# Minibinder design against ribosome-binding factor A

A phenylalanine in a loop of bacterial ribosome-binding factor A marks this site, with a proline and arginines close by. The starting binder is a 63-residue protein with three helices. All structures and outcomes described here come from model predictions, and none from experiment.

Target sequence: MASSHRVGRVRETLMREFSDIVRGLKDPRVRFVTVVDTDVSPDLRYATMYVSVIGSEEARIGATKALQGATAYIRREVARRLPMRYVPEISVTYDETAERAARLTLLIDRANAGESTAVEDAESPS

Starting binder: PLAAFVSEEQRRDYRREADNPEPGPGMDPRTLRDYRRTLRAVLRNDFRAAERYLERVLRRLAQ

The two are predicted to dock like this:
């Protein structure tokens, strides 16, 4: 098992590389995907890429499936870019938590933009 | 919702592509126009419009 510091460093490094690699994909199904989080197993053998996607549930499923089909390519790109002894196996998951957080961010942005949203009168500090 | 999750790097790429698009495989002019509209909608944080344009693009590409 790797130390918690090493796991954390690997997670952060993979997060950056996954984001960069995904940005380079030209498939329209994945063009508007954002990597929002990455988990790495304690033994560094498995990594999960969490993604947020614009569109309907069908578009989200399609994007996730397309990315899952591209994991061998993504893994090769990681191996080329990083001096890792073993590149973890990669899986892709849609992150419902990220979607929920994004919706909250939108509400905050609307309030800050001066839309007097006393609509949400119960909201503190209302 | 997605404004916080669309990075500045992504916005730079989208802006560049919207101004100088390269047709992908199977993108006729109508599909390419909707693809550019998707890019521009994301850049202005109009994600409702972006979703509608993108759905049109994906439907045509699946044909």
């Amino acid at each position: 098992m790797a130390s918690s510091h090493r796991v954390g460093r690997v997670r952060e490094t993979l997060m950056r590389e996954f984001s960069d690699i995904v940005r380079g994909l030209k498939d329209p199904r994945v063009r508007f995907v954002t990597v929002v989080d990455t988990d790495v197993s304690p033994d560094l053998r498995y990594a999960t890429m969490y993604v947020s996607v614009i569109g309907s549930e069908e578009a989200r499923i399609g994007a996730t499936k397309a990315l899952q089909g591209a994991t061998a390519y993504i893994r090769r790109e990681v191996a080329r870019r990083l001096p890792m002894r073993y590149v973890p196996e990669i899986s892709v998951t849609y992150d419902e938590t990220a979607e929920r957080a994004a919706r909250l961010t939108l509400l905050i942005d609307r309030a800050n933009a001066g839309e007097s949203t006393a609509v949400e009168d119960a909201e503190s500090p209302s | 919702p997605l404004a916080a999750f669309v990075s500045e790097e992504q916005r730079r790429d989208y802006r560049r592509e919207a101004d100088n698009p390269e047709p992908g495989p199977g993108m006729d002019p109508r599909t390419l126009r909707d693809y550019r509209r998707t890019l521009r909608a994301v850049l202005r944080n109009d994600f409702r419009a972006a979703e509608r344009y993108l759905e049109r693009v994906l439907r045509r590409l699946a044909q």

Each of the binder's helices touches that phenylalanine, target Phe32. Helix 1 also meets target Arg23, Arg31 and Thr34, while helix 3 lies against target Pro28, Arg29 and Ile54. Every mutant is built on the running best and compared with it, and its replacements carry forward only if it ranks higher.

## The Pro28 and Thr34 flanks

Binder Leu58 to Tyr gives a large predicted loss. The leucine, in helix 3, rests against target Pro28 and Arg29, whereas the mutant cannot be placed reliably on the target. An aromatic ring may be too bulky here.

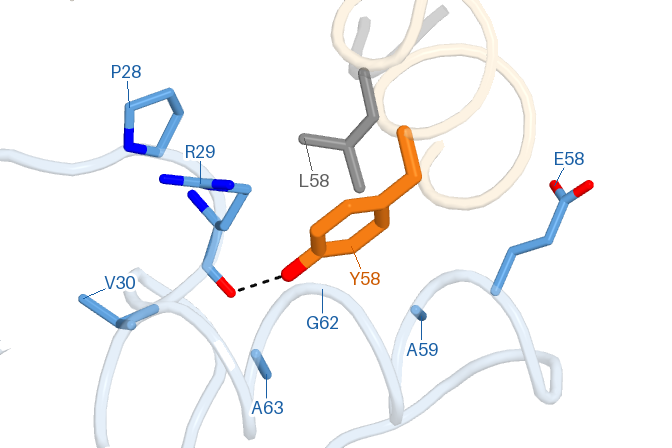
Leu58 to Tyr near target Pro28, Arg29 and Ala59, with the old side chain gray, the new one orange and target residues blue. In every panel, a dashed line is a polar contact in that particular model; only those that persist from model to model count as bonds in the text.

With binder Gln10 to Ala, the design ranks far lower. This helix 1 glutamine lies against target Arg23 and hydrogen-bonds to Thr34 and the Val33 backbone. Alanine's methyl group cannot make those bonds, which probably explains why no dependable complex emerges.

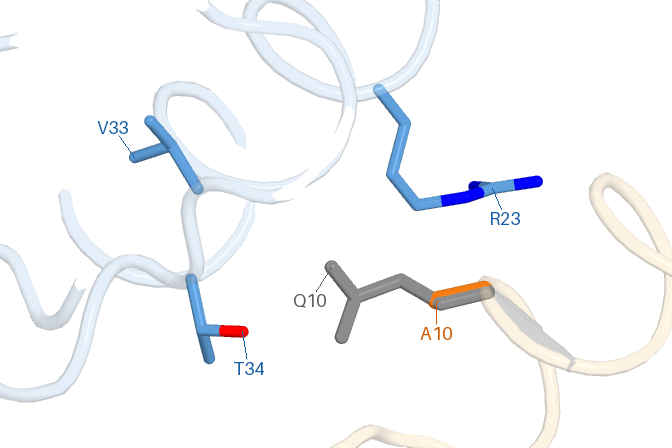
Gln10 to Ala, overlaid on the earlier pose, with target Arg23, Val33 and Thr34.

Combining binder Phe5 to Ala, Tyr14 to Leu and Thr38 to Leu brings a large predicted loss. Originally, Phe5 in the N-terminal loop covers a target patch around Thr34 and Val36, Tyr14 in helix 1 hydrogen-bonds to the target Arg31 backbone, and both Tyr14 and helix 2's Thr38 touch target Phe32. The mutant's placement is uncertain, and no single replacement can be blamed.

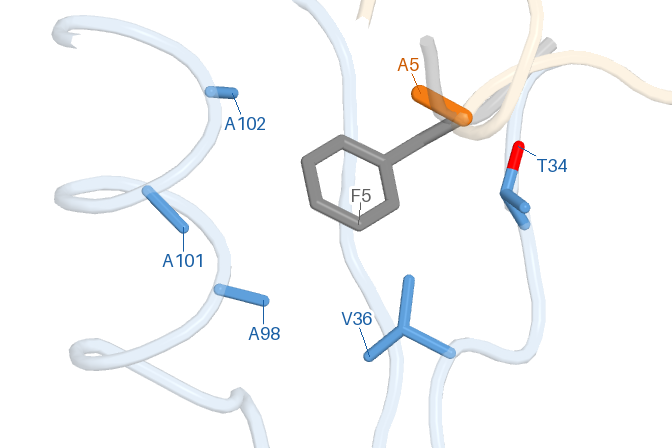
Phe5 to Ala, overlaid on the earlier pose, with target Thr34, Val36, Ala98 and Ala102.

## The pocket around Phe32

Binder Leu39 to Val, in helix 2, ranks lower. Both side chains touch target Phe32, so the contacts alone do not explain the drop. The shorter, beta-branched valine may fit the ring less closely or suit the helix less well.

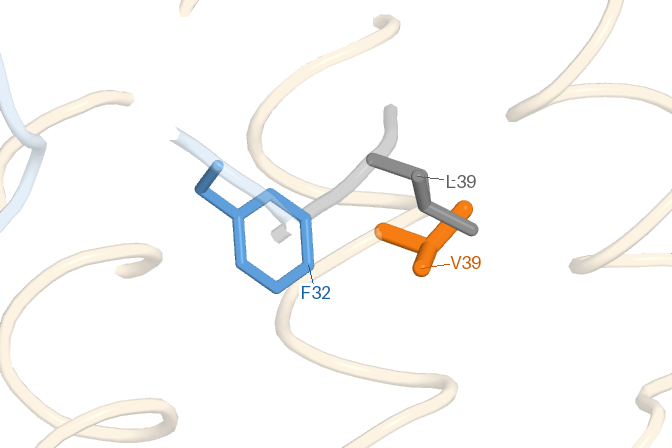
Leu39 to Val beside target Phe32.

A large predicted loss follows binder Glu17 to Phe, Leu54 to Tyr and Leu58 to Ala. The mutant gives up the acid that pairs with target Arg31, enlarges a side chain facing target Phe32 and Ile54, and trims the one against target Pro28 and Arg29. It has no trustworthy docking from which to separate these effects.

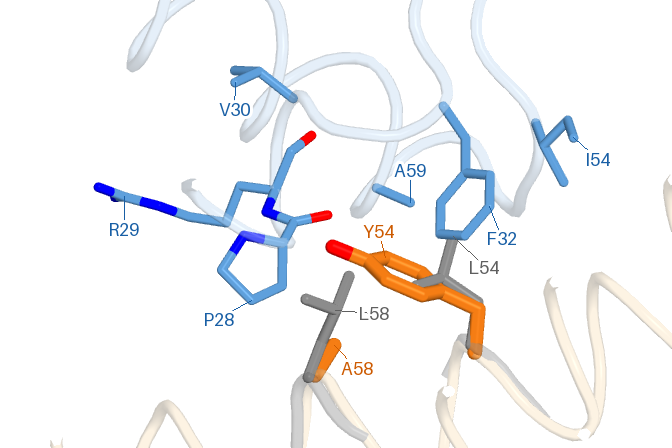
Leu54 to Tyr and Leu58 to Ala, overlaid on the earlier pose, with target Pro28, Arg29, Phe32 and Ile54.

Binder Leu54 to Phe ranks higher and becomes the running best. From helix 3, the leucine touches target Phe32 and Ile54, while the phenylalanine keeps only Phe32. Packing one aromatic ring against another may outweigh the lost contact.

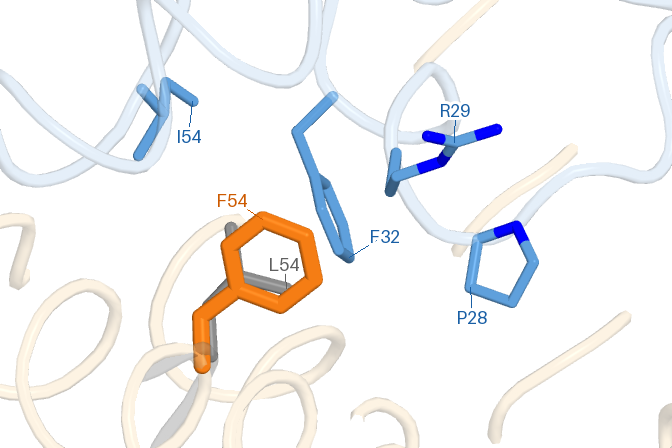
Leu54 to Phe among target Pro28, Arg29, Phe32 and Ile54.

## Arg23, Arg31 and the neighboring loops

Binder Glu9 to His, in helix 1, is a predicted loss. Either residue lies against target Arg23. Glutamate forms no salt bridge here, but its negative charge may still complement the arginine better than a mostly neutral histidine does.

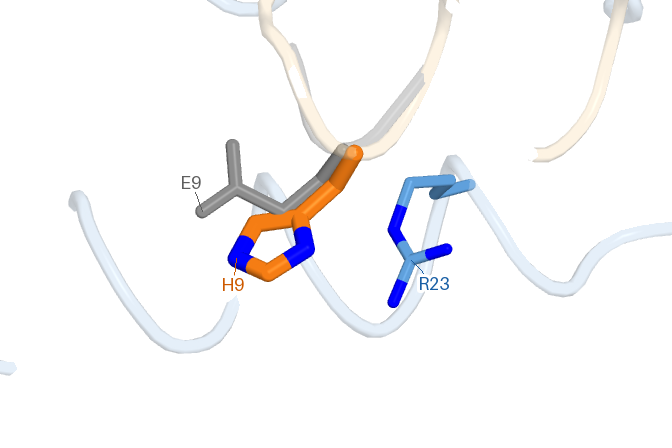
Glu9 to His beside target Arg23.

The mutant carrying binder Val6 to Tyr, Tyr14 to Asp and Thr38 to Leu ranks far lower. Val6, in the N-terminal loop, only grazes the target, while Tyr14 and Thr38 help enclose target Phe32. Trading a ring for a charge there could explain the lack of a reliable complex, though the other replacements may contribute.

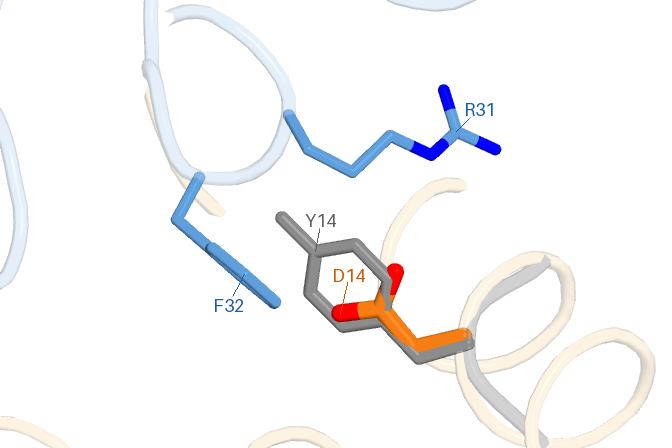
Tyr14 to Asp, overlaid on the earlier pose, with target Arg31 and Phe32.

Changing binder Tyr35 to Leu produces a large predicted loss. The helix 2 tyrosine hydrogen-bonds to target Arg31 and lies against both Arg31 and Phe32. Leucine has neither the hydroxyl nor the flat face, a likely reason the binder's position becomes uncertain.

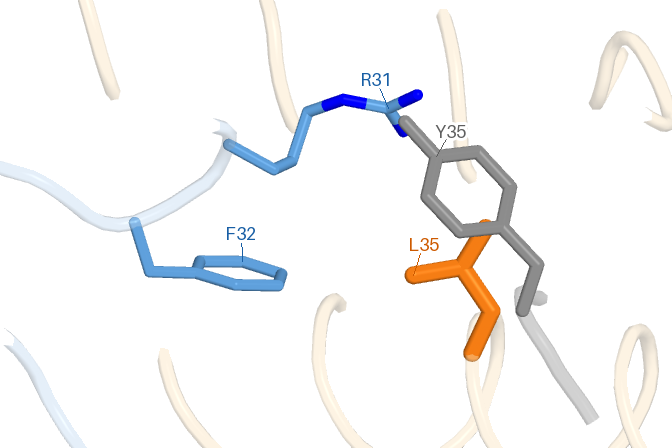
Tyr35 to Leu beside target Arg31 and Phe32.

Binder Met27 to Ile ranks far lower. Methionine reaches target Pro28 from the loop between helices 1 and 2, whereas isoleucine makes no lasting target contact. Reach seems to matter, since the loss comes even though binder Glu55 no longer sits near the like-charged target Glu58.

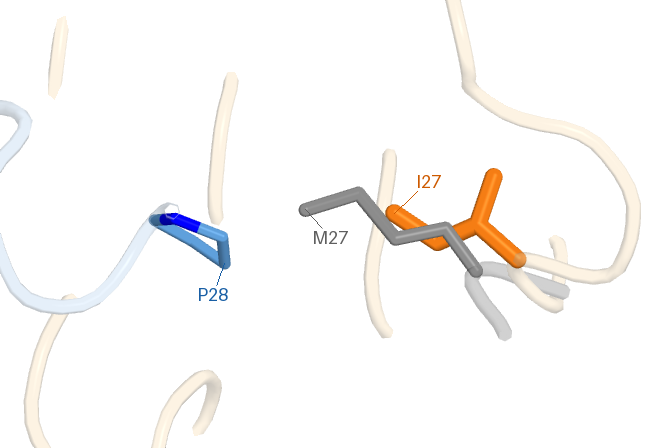
Met27 to Ile near target Pro28.

Together, binder Leu39 to Glu and Glu51 to Gln give a predicted loss. Glu39 still touches target Phe32, but sets a charge against a nonpolar ring. In helix 3, Gln51 stays on target Gly55 but loses the glutamate's packing and backbone hydrogen bond with target Ser56. Either replacement could be responsible.

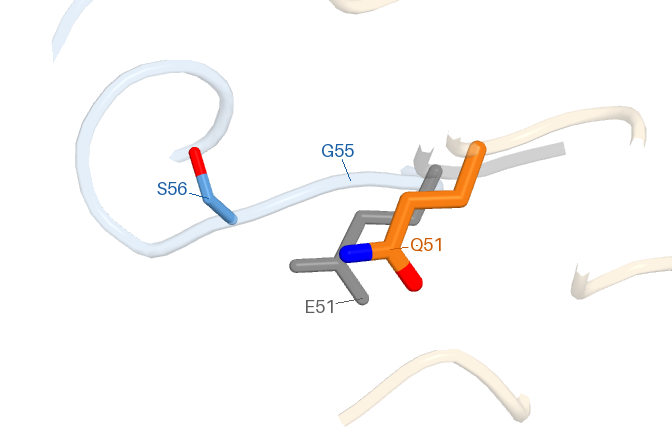
Glu51 to Gln beside target Gly55 and Ser56.

## The pocket and its outer rim

Binder Phe5 to Tyr, Asn20 to Asp and Leu39 to Met yield a predicted gain, and all three enter the running best. Tyr5 keeps its backbone hydrogen bond to target Thr34, and its packing shifts from target Ala102 toward Thr34 and Ala98. Met39 stays on target Phe32, while loop residue Asp20 has no stable partner on the target. Elsewhere, binder Asp13 gains a salt bridge to target Arg31, and binder Val42 leaves Phe32. The credit cannot be assigned to one replacement.

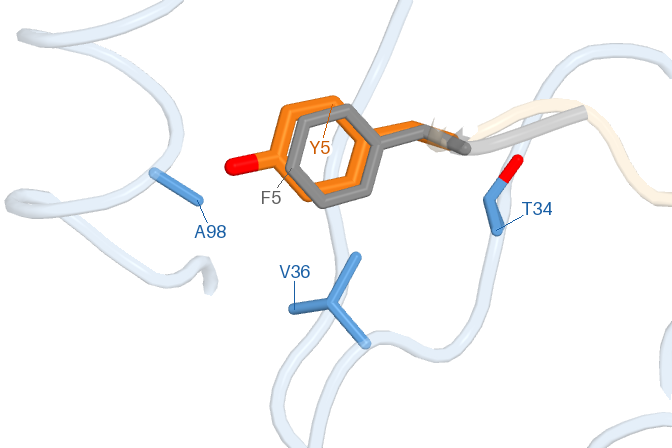
Phe5 to Tyr, with the old binder overlaid on the new pose, near target Thr34, Val36 and Ala98.

The design ranks far lower with binder Asp13 to Asn, Tyr35 to Arg and Phe47 to Tyr. Asp13 pairs with target Arg23 and Arg31, Tyr35 covers target Pro28, Arg31 and Phe32, and Phe47 merely brushes target Ile54. Removing an acid and adding a base plausibly works against this arginine-rich surface, although the mutant gives no reliable structure to confirm it.

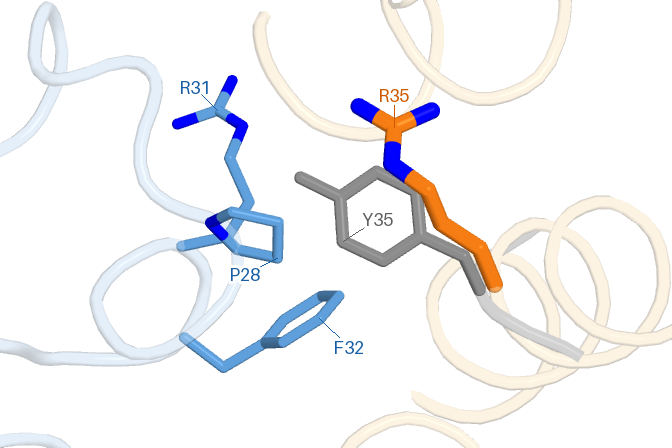
Tyr35 to Arg, overlaid on the earlier pose, with target Pro28, Arg31 and Phe32.

Binder Met39 to Phe with Arg48 to Tyr leaves the ranking essentially unchanged, so neither is kept. Phe39 maintains contact with target Phe32, and Tyr48 in helix 3 rests on target Arg110, removing a close approach of positive charges. Any benefit may be offset by losses elsewhere, including binder Asp13's salt bridge to target Arg31.

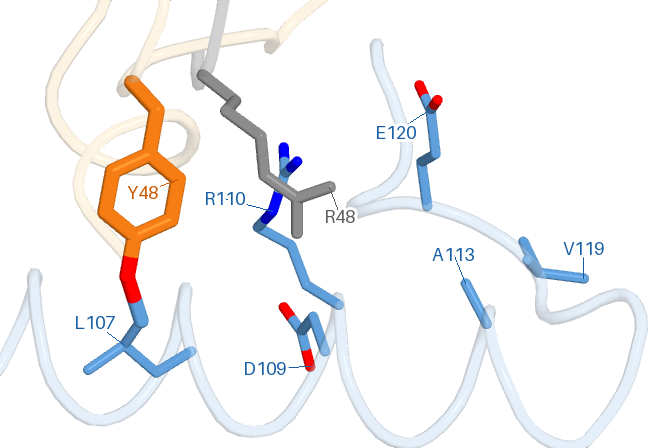
Arg48 to Tyr near target Leu107, Arg110 and Ala113.

## Arg31 and the loop backbone

For binder Glu17 to Tyr, the result is a large predicted loss. Tyrosine lies against target Arg31 but cannot replace the glutamate's salt bridge, and binder Asp13 also loses its bridge to that arginine. Packing appears to be a poor substitute for charge on this part of helix 1.

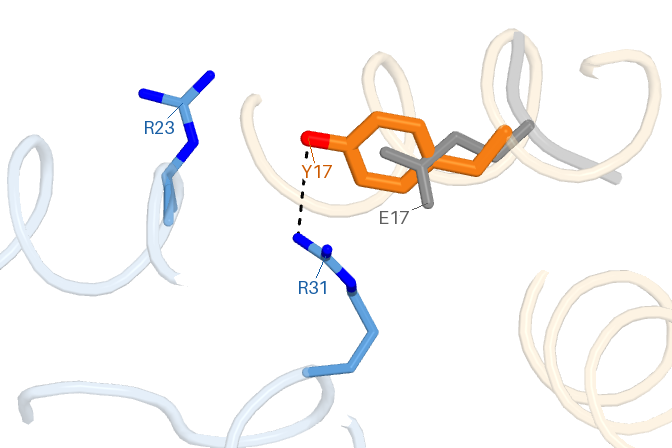
Glu17 to Tyr with target Arg23 and Arg31.

Pairing binder Tyr5 to Asn with Phe54 to Tyr ranks higher, and this mutant becomes the running best. Tyr54 keeps a ring against target Phe32, touches target Ile54, and hydrogen-bonds to the backbone of target Pro28 and Arg29. Asn5 retains only a faint contact with target Thr34, and binder Val42 returns to Phe32. The new hydrogen bonds are a plausible source of the gain, but neither replacement is tested alone. The earlier loss involving Tyr54 may therefore reflect its accompanying replacements or the different background.

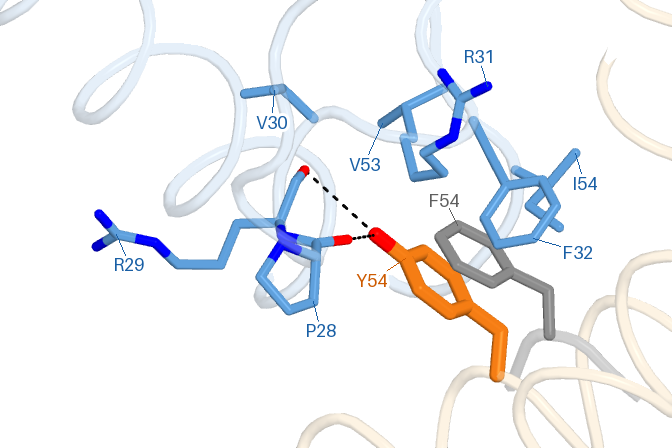
Phe54 to Tyr among target Pro28, Arg29, Phe32 and Ile54.

Binder Leu2 to Met plus Glu17 to His ranks far lower. Met2 gives the N-terminal loop a new contact with target Ser52. His17 hydrogen-bonds to target Arg31 in place of the salt bridge, and binder Asp13 loses its bridge to target Arg23. Weaker charge pairing would fit the Tyr17 result, though Met2 may also play a part.

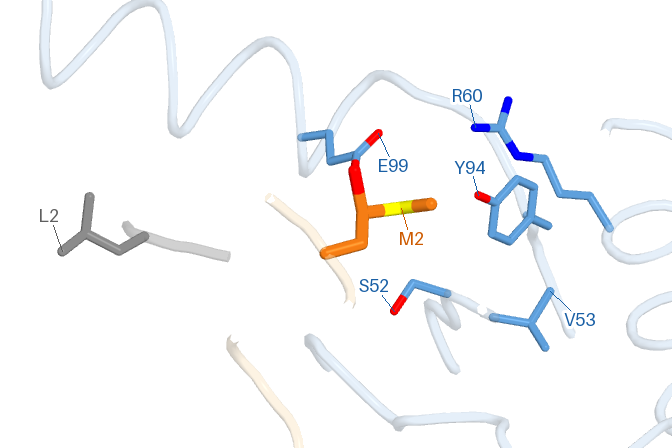
Leu2 to Met, with the old binder overlaid on the new pose, near target Ser52 and Val53.

## The Val33 and Thr34 edge

A large predicted loss comes with binder Gln10 to Thr, which leaves the docking uncertain. Threonine can form hydrogen bonds, but is probably too short to reach target Thr34 and the Val33 backbone as glutamine does.

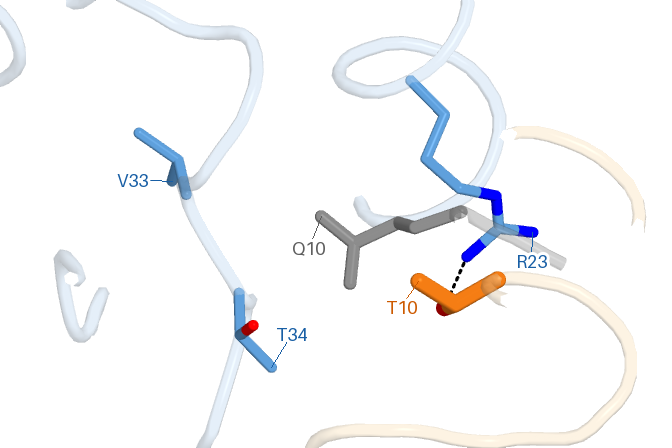
Gln10 to Thr with target Arg23, Val33 and Thr34.

Binder Ala3 to Gly, Gln10 to Pro and Tyr14 to Arg together rank far lower, with no dependable complex. Ala3 has no lasting target contact to lose. Proline removes the glutamine's hydrogen bonds and may distort helix 1, while arginine replaces a ring on target Phe32 with a positive charge near Arg31. Their separate effects are unknown.

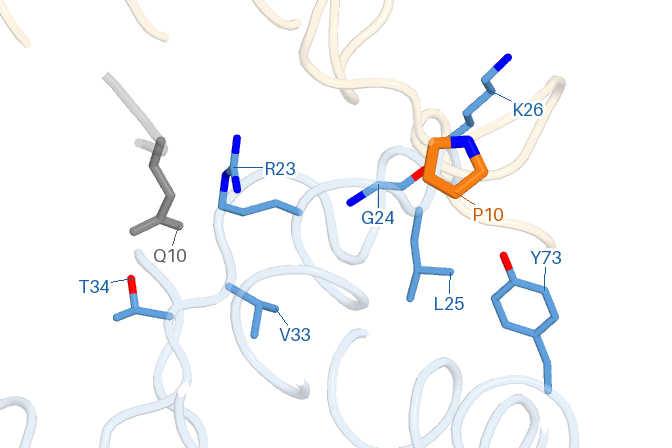
Gln10 to Pro, overlaid on the earlier pose, with target Arg23, Val33 and Thr34.

## The whole interface

The best design overall differs from the start by Phe5 to Asn, Asn20 to Asp, Leu39 to Met and Leu54 to Tyr. It ranks far higher than the starting binder, and its interface is predicted with confidence.

Final binder: PLAANVSEEQRRDYRREADDPEPGPGMDPRTLRDYRRTMRAVLRNDFRAAERYYERVLRRLAQ

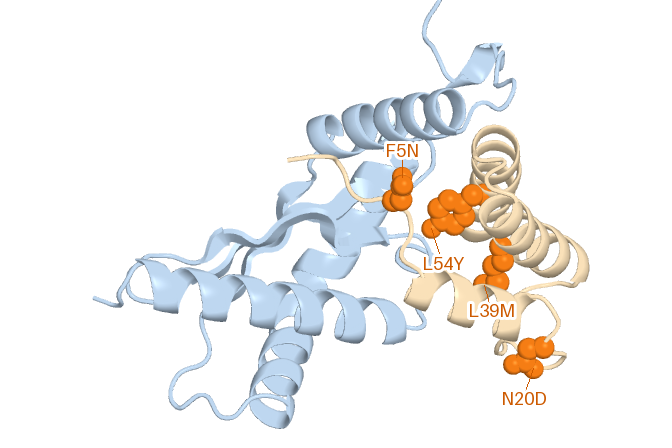
The final complex, with the target pale blue, the binder pale orange and side chains that differ from the start as orange spheres.

The predictions favor a largely nonpolar pocket around target Phe32, formed by binder Tyr14, Tyr35, Thr38, Met39, Val42 and Tyr54. Position 54 does well with an aromatic ring, and a tyrosine there can also reach the target's loop backbone. Position 35 prefers tyrosine to leucine. Position 39 accommodates leucine, methionine or phenylalanine, and fares worse with valine. Tyr14 and Thr38 look worth keeping, though they change only alongside other residues.

Around that pocket, the predictions favor binder Gln10 for hydrogen bonds to target Val33 and Thr34, and acids at binder positions 9, 13 and 17 facing target Arg23 and Arg31. They also favor the long, flexible binder Met27 against target Pro28, and binder Leu58 beside target Arg29. Position 5 can do without its ring, at least when Tyr54 is present. The binder changes they disfavor are shortening position 10 or 27, putting tyrosine at 58, stripping rings from the pocket, and removing negative charge opposite the target's arginines.